Mutating a minibinder against the putative HNH nuclease YajD

A tryptophan sits on a helix of the target, offering a broad aromatic ring and a hydrogen-bond donor in a single side chain. The target is the putative HNH nuclease YajD from Bifidobacterium, possibly just one domain of it, and the binder is a helical protein of 74 residues.

Target sequence: MPGKPRARCSHPGCTLKAVRDGLCDRHQRQPWQHPSAHTRMRAEYSAEWRRVRCFVLERDHHACRRCGRTGCHIVDHIIPIGAGGAFLDPNNCQTLCEQCNDWKNADDRRRYPKIFH

Starting binder sequence: GSLFFDLGNVSDDDFIELVKEVAKEYGVSEEEVAESFLEMFGISKEELKNAIVDLGFTKNQMYQILALIAKDLQ

In silico complex, binder last:
């Protein structure tokens, strides 16, 4: 018998190791894409998101990652969740001021047109 | 709502407007979209106002979540 199958992420173009369901951490399916009974069992996603949001704001010192303005409270997903970005991964989150968030929204519409109408 | 510029985080009124907009856009029930969101985030109807504000999503983040829910309901 050959050895264990290679445990690589099955997402197209990904070279990371699979950790669950044949996918790496960055490509795990998000609950909002499949509101099933499994999603119902994780109904506390509010608490998890709040923890990630607080962590990201502290990591960034409440400073906008684009322009450096302080006193910011927006935590933006770098890769939009509608484009498959990880919802709860702090590495996919950044603190932005309102003006840079407006810029980012426009940039997202250009880069990911199919997730916006 | 922030019809003039993005003021930041979504209010409960913004949430209601986005649910209606997404449900119309995708041809699905407003009630099913809203209930799916509440279930996903463990929010009761009594907590709705405070919970929506506390989540701290922008309008674009909320739109994307609701659109993903609506797409699954189609």
């Amino acid at each position: 018998m050959p050895g264990k199958p290679r445990a690589r992420c099955s997402h197209p173009g990904c070279t990371l190791k699979a950790v669950r369901d044949g996918l790496c951490d960055r490509h795990q399916r998000q609950p909002w894409q499949h509101p099933s009974a499994h999603t119902r069992m994780r109904a506390e996603y509010s608490a998890e998101w709040r923890r990630v949001r607080c962590f990201v704001l502290e990591r960034d010192h409440h400073a906008c990652r684009r322009c450096g303005r302080t006193g910011c409270h927006i935590v933006d997903h770098i890769i939009p969740i509608g484009a498959g970005g990880a919802f709860l991964d702090p590495n996919n989150c950044q603190t932005l001021c309102e003006q840079c968030n407006d810029w980012k929204n426009a940039d997202d519409r250009r880069r990911y047109p199919k997730i916006f109408h | 709502g922030s019809l003039f510029f993005d003021l930041g985080n979504v209010s409960d009124d913004d949430f209601i407007e986005l649910v209606k907009e997404v449900a119309k856009e995708y041809g699905v029930s407003e009630e099913e979209v809203a209930e799916s969101f509440l279930e996903m985030f463990g929010i009761s109807k009594e907590e709705l106002k405070n919970a929506i504000v506390d989540l701290g999503f922008t309008k674009n983040q909320m739109y994307q979540i609701l659109a993903l829910i609506a797409k699954d309901l189609q």

Every structure and every effect on binding here is a computed judgment from a model of the interface, and none is measured.

The tryptophan is target W49, and binder L55 and F57 start out against it. Nearby, binder F41 meets target Y45, S46 and F87, while the binder's fourth helix reaches target V75, H77, I81, G82, N105 and F116. Each mutant is built from the current lead and compared with it, beginning with the starting design.

The first mutant changes L to P at position 55, in the binder's third helix. The leucine rests against target S46 and W49, and its backbone hydrogen-bonds to W49. The mutation is predicted to yield a much looser binder. Proline keeps that hydrogen bond but loses the side-chain packing, and a new contact between binder Y26 and target H117 does not compensate. Lost packing and a strained helix are both plausible causes.

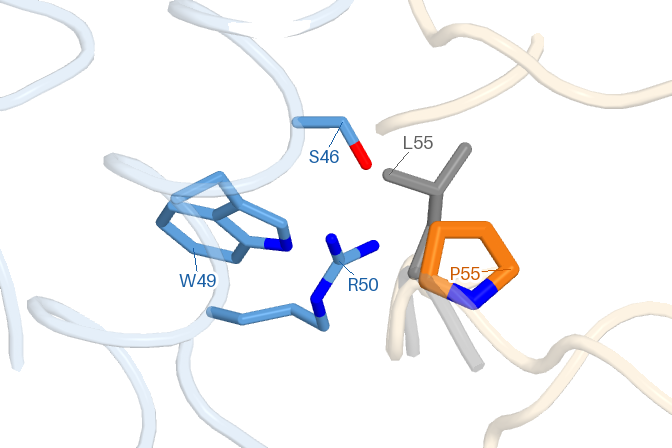
L to P at position 55, with the old side chain in gray, the new one in orange and target S46, W49 and R50 in blue. In every panel, a dashed line is a polar contact in that particular model; the text counts only contacts that most of the models share.

Next is L to D at position 7, a binder loop residue that only grazes target E98. The change seems to help in the model. The aspartate hydrogen-bonds to target N101 and N105, whose amides are natural donors for a carboxylate. A hydrophobic group with little to do has probably become a useful polar anchor. This mutant becomes the current lead.

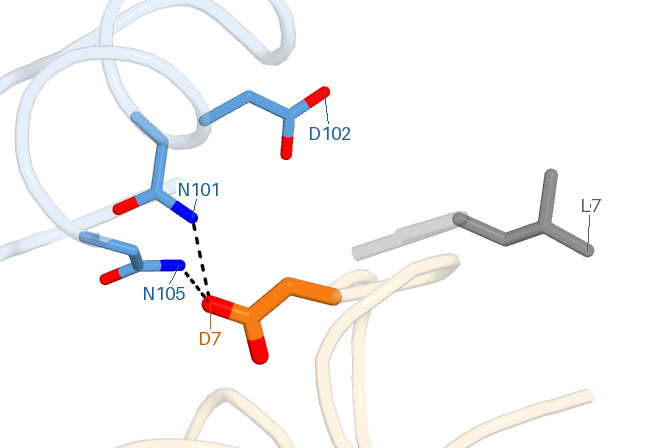
L to D at position 7, with the old binder overlaid on the new pose beside target N101, D102 and N105.

E to D at position 35 shortens a residue in the binder's second helix that has no lasting contact with the target. Predicted affinity is compromised. The aspartate makes no lasting contact either, and although binder E25 gains target H117, binder D7 loses its bonds to N101 and N105. The effect looks indirect, perhaps because aspartate favors a helix less than glutamate does.

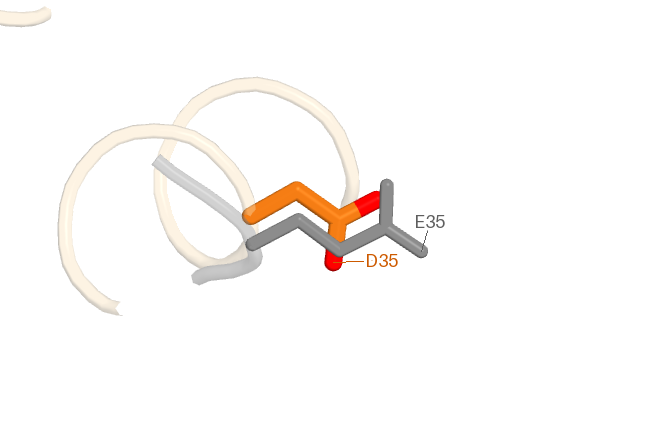
E to D at position 35, with no target residue near enough to draw.

Q to D at position 61 alters a residue in the binder's fourth helix that hydrogen-bonds to target H77 and the backbone of V75. The change hurts predicted binding badly. Aspartate still bonds to H77 and lies against it, but the V75 bond is gone, as are the bonds from binder D7 and a backbone bond from binder E39 to target R42. The site probably needs glutamine's reach and its ability to both donate and accept hydrogen bonds.

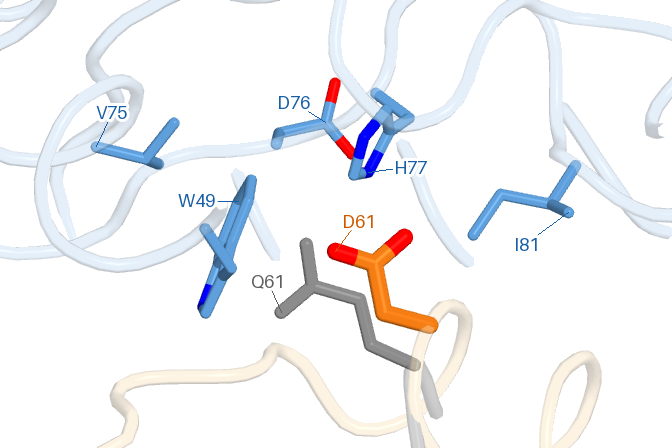
Q to D at position 61, with target W49, V75, D76, H77 and I81.

F to Y at position 41 adds a hydroxyl to a ring in the binder's second helix. The phenylalanine lies against target Y45 and F87, with a backbone hydrogen bond to S46. Introducing tyrosine sharply lowers the computed affinity. The model cannot place this binder reliably, so there are no new contacts to read. The aromatic patch may lack room or a partner for the hydroxyl.

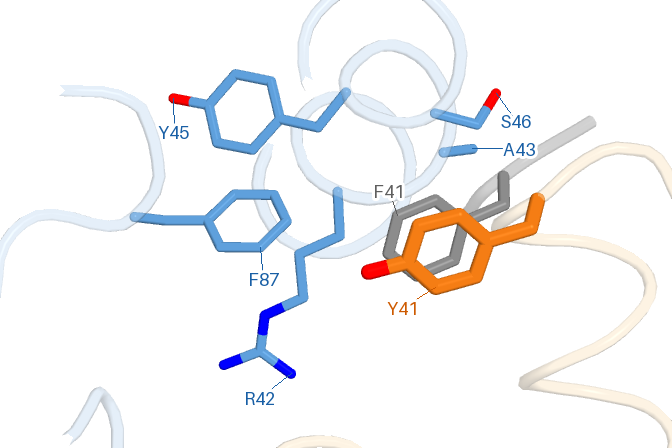
F to Y at position 41, with target R42, A43, Y45, S46 and F87.

The next mutant combines G to S at position 1, V to P at position 10, N to D at position 50 and F to M at position 57. Of the old residues, only the loop residue F57 steadily touches the target, at W49 and F87. The set seems to help predicted binding. Methionine keeps both partners, and the other new residues stay clear of the target. Binder M40 trades target P31 for Y45, binder E25 meets H117, and binder D6 comes close to the like-charged target E98. Flexible methionine may fit the rings well, or proline may steady its loop, but no single mutation can be credited. All four carry forward in the current lead.

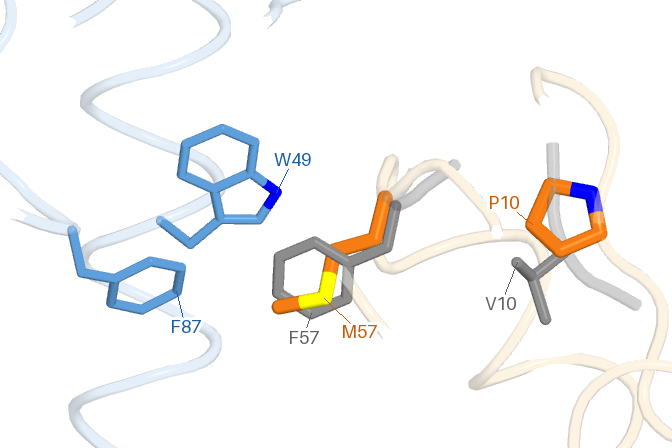
F to M at position 57 and V to P at position 10, with target W49 and F87.

L to P at position 48 falls in the binder's third helix, where the leucine has no steady partner on the target. It yields a far looser binder in the prediction. Proline has no partner either, yet binder F4 leaves target R109 and binder D7 loses its asparagine bonds. Proline probably disrupts the helix, and the leucine may also support the binder's fold.

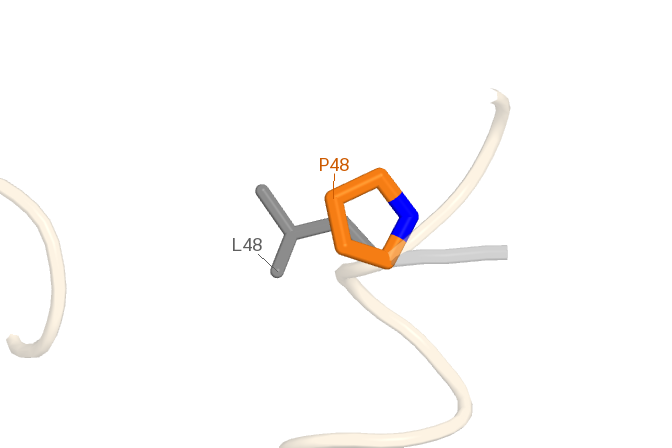
L to P at position 48, with no target residue in range.

Another mutant carries G to H at position 42, M to I at position 57, I to T at position 65 and D to S at position 72. Binder G42 skims target R42, A43 and S46, M57 meets W49 and F87, I65 meets I81 and F87, and D72 has no regular contact. The changes seem to hurt greatly in the model. Histidine settles against A43, isoleucine keeps only W49, threonine just brushes W32 and I81, and serine brushes W32. Binder F41 also loses target Y45. Thinner hydrophobic cover around target F87 and I81 is a likely cause, though the mutations cannot be separated.

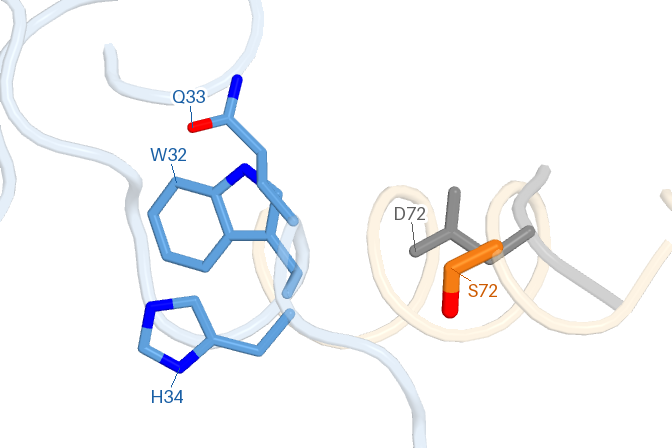
D to S at position 72, with target W32, Q33 and H34.

D to N at position 7 comes together with S to K at position 36, L to A at position 48 and D to E at position 72. Among the old residues, only D7 holds the target, through N101 and N105. Predicted affinity is severely compromised. The new asparagine lies against target E98 without those bonds, the glutamate grazes H34, and the lysine and alanine make no steady contact. Binder F4 loses target R109. Removing the carboxylate may matter, but so may shrinking L48.

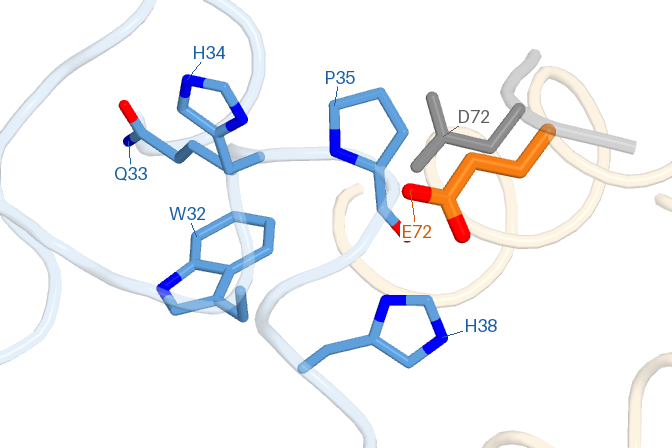
D to E at position 72, with target W32, Q33, H34, P35 and H38.

The following mutant has F to K at position 4, L to F at position 55, Q to G at position 61 and Q to R at position 64. In the current lead, F4 touches target R109, L55 engages S46 and W49, and Q61 bonds to V75 and H77. Binder Q64, in the fourth helix, bonds to the backbone of target I81 and G82 and touches F116. The combination hurts computed binding heavily. No trustworthy pose emerges, and with so many interface residues replaced, the blame cannot be assigned.

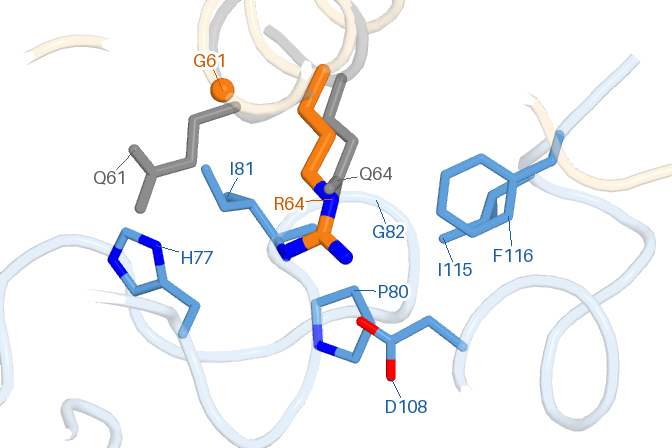
Q to R at position 64 and Q to G at position 61, overlaid on the earlier pose with target H77, P80, I81, G82, D108, I115 and F116.

E to K at position 39 reverses a charge in the binder's second helix, where the glutamate leans on target R42. Introducing lysine keeps the predicted affinity about the same. Lysine leans on R42 too, and binder M40 regains target P31. The contact probably depends more on the side chain's carbon stem than on its charge. The current lead stays.

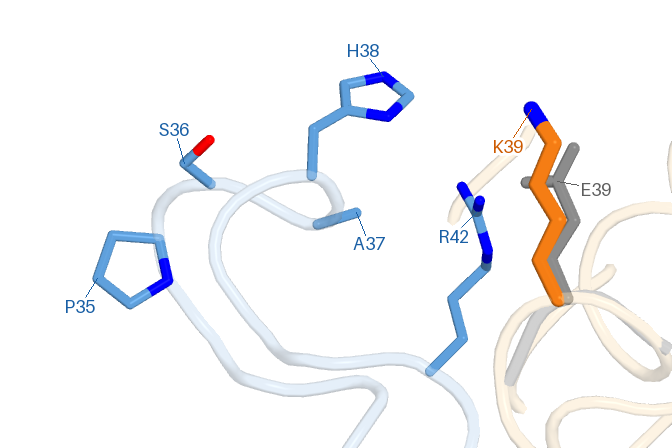
E to K at position 39, with target P35, S36, A37, H38 and R42.

F to E at position 41 replaces the binder ring that now contacts target Y45, S46 and F87. This seems to hurt modelled binding severely, and the binder finds no dependable placement. Together with the tyrosine result, it suggests that the patch wants a nonpolar side chain and accepts neither a charge nor a polar tip.

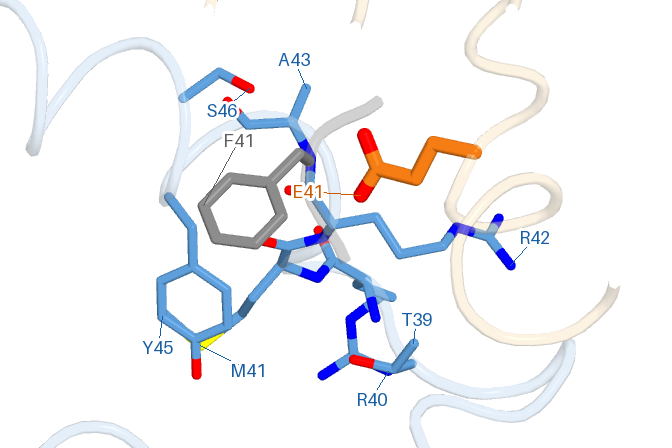
F to E at position 41, overlaid on the earlier pose with target T39, R40, M41, R42, A43, Y45 and S46.

Q to N at position 64 shortens the binder amide that bonds to the backbone of target I81 and G82 and touches F116. It is expected to yield a much looser binder. Asparagine keeps the G82 bond and rests against I81, but loses the I81 bond and the F116 contact. Binder D6 moves away from the like-charged target E98, without rescuing the design. The shorter side chain apparently cannot span this loop as glutamine does.

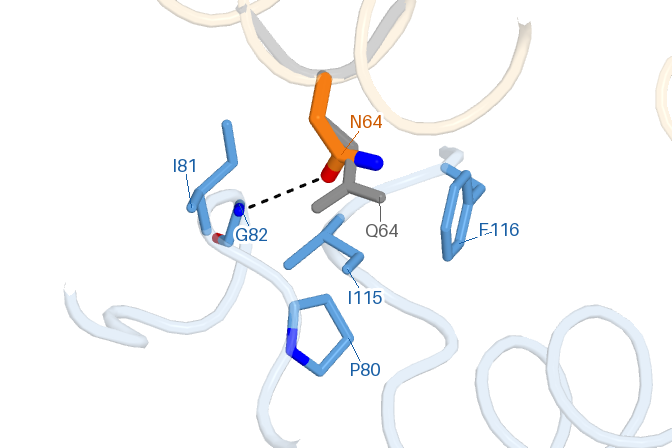
Q to N at position 64, with target P80, I81, G82, I115 and F116.

G to V at position 56 is combined with Q to L at position 64, D to P at position 72 and L to Q at position 73. The backbone of binder loop residue G56 bonds to target W49 and R53, Q64 holds I81, G82 and F116, and D72 and L73 have no steady contact. The changes seem to hurt a great deal in the model, which settles on no reliable pose. Valine may distort the glycine turn, leucine cannot make the amide's bonds, and proline may disturb the end of the helix. Any of these could contribute.

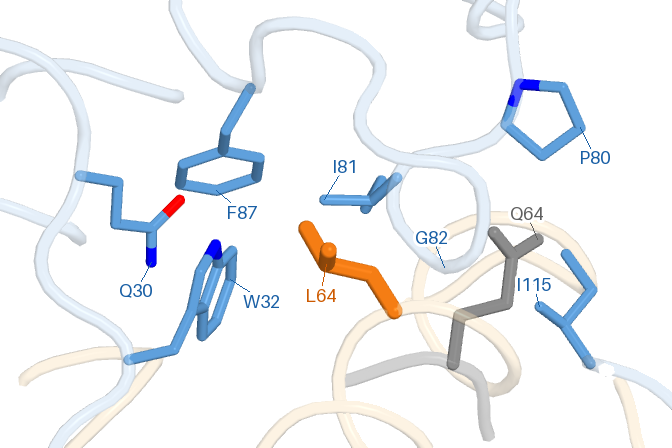
Q to L at position 64, overlaid on the earlier pose with target Q30, W32, P80, I81, G82, F87 and I115.

D to I at position 7 changes the binder's partner for target N101 and N105. Computed affinity is strongly compromised. Isoleucine finds no steady contact, binder F4 loses target R109, and binder E39 loses R42. Leucine, asparagine and isoleucine all lack the bonds that aspartate makes here, which points to the carboxylate as the useful feature.

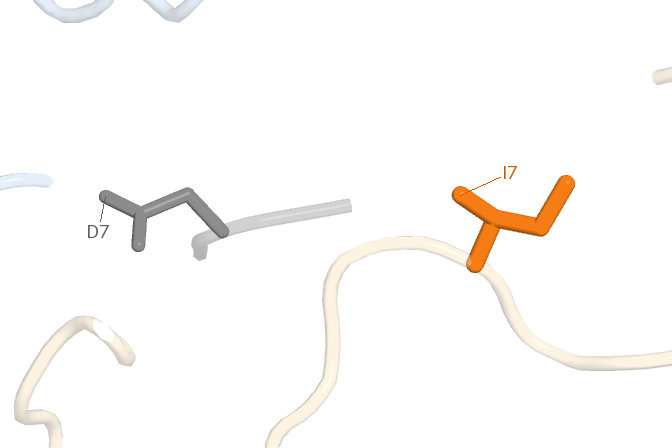
D to I at position 7, with the old binder overlaid on the new pose and no target residue close enough to show.

Q to G at position 61, now on its own, removes the binder side chain that bonds to target V75 and H77. The change hurts predicted binding greatly. Glycine only skims target I81, and binder M57 loses W49. As with aspartate, the loss spreads to other positions, suggesting that this glutamine helps set the whole pose. Glycine may also loosen the helix.

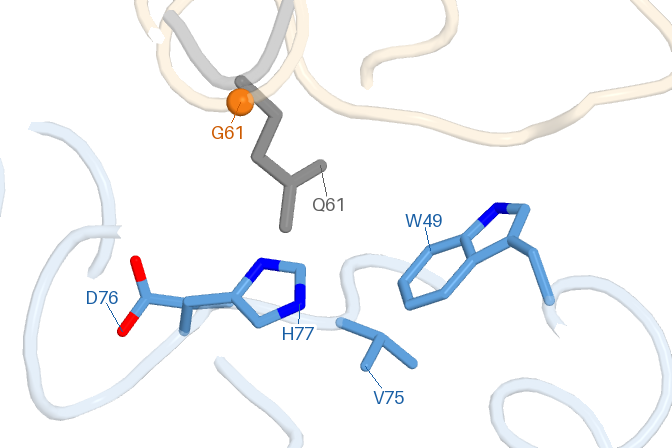
Q to G at position 61, with target W49, V75, D76 and H77.

Y to K at position 63 replaces a ring in the binder's fourth helix that lies against target F116. Introducing lysine lowers the expected affinity by a wide margin. Lysine makes no lasting contact, and binder F4 loses target R109, while binder D72 picks up H34. A flexible, charged side chain is probably a poor substitute for ring-to-ring packing.

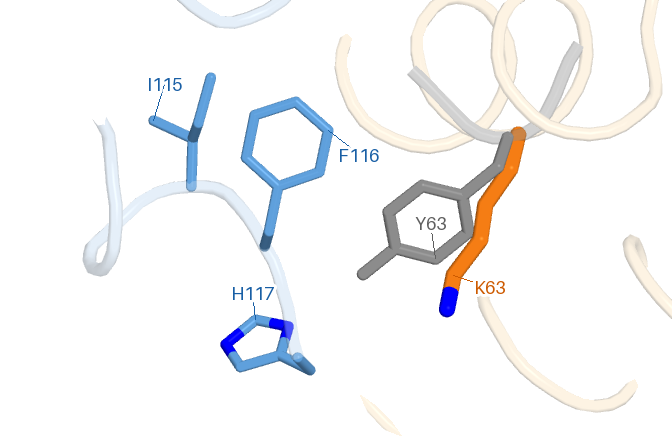
Y to K at position 63, with target I115, F116 and H117.

The best design overall carries L to D at position 7, together with G to S at position 1, V to P at position 10, N to D at position 50 and F to M at position 57. It is predicted to bind far better than the starting design, and its modelled interface is confident.

Final binder sequence: SSLFFDDGNPSDDDFIELVKEVAKEYGVSEEEVAESFLEMFGISKEELKDAIVDLGMTKNQMYQILALIAKDLQ

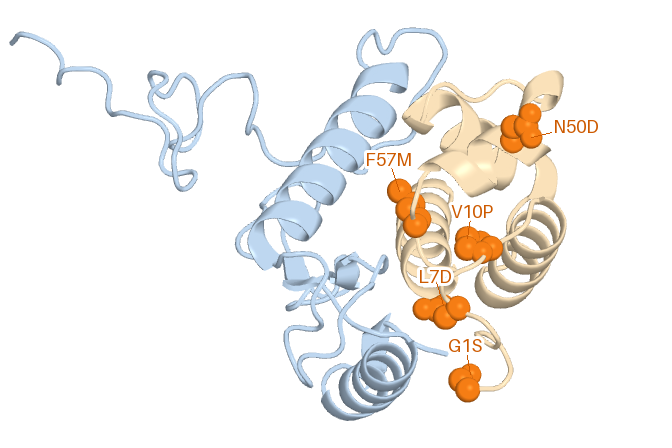
The final complex, with the target in pale blue, the binder in pale orange and the side chains that differ from the start as orange spheres.

Against this target, the predictions favor nonpolar packing held in place by well-matched hydrogen bonds. The packing calls for phenylalanine at binder position 41 against target Y45 and F87, leucine at 55 beside S46 and W49, and a ring such as tyrosine at 63 against F116. Methionine at 57, isoleucine at 65 and the backbone of glycine at 56 complete the cover around W49, R53, I81 and F87, though these positions are only changed in combination.

For hydrogen bonds, the predictions favor aspartate at binder position 7 for target N101 and N105, glutamine at 61 for V75 and H77, and glutamine at 64 for the backbone of I81 and G82. Position 39 accepts either charge. They disfavor shortening either glutamine, adding polarity at 41, putting a hydrophobic side chain at 7, and placing proline in the third helix. Even positions away from the target, such as 35 and 48, need care, since changes there can cost predicted contacts elsewhere.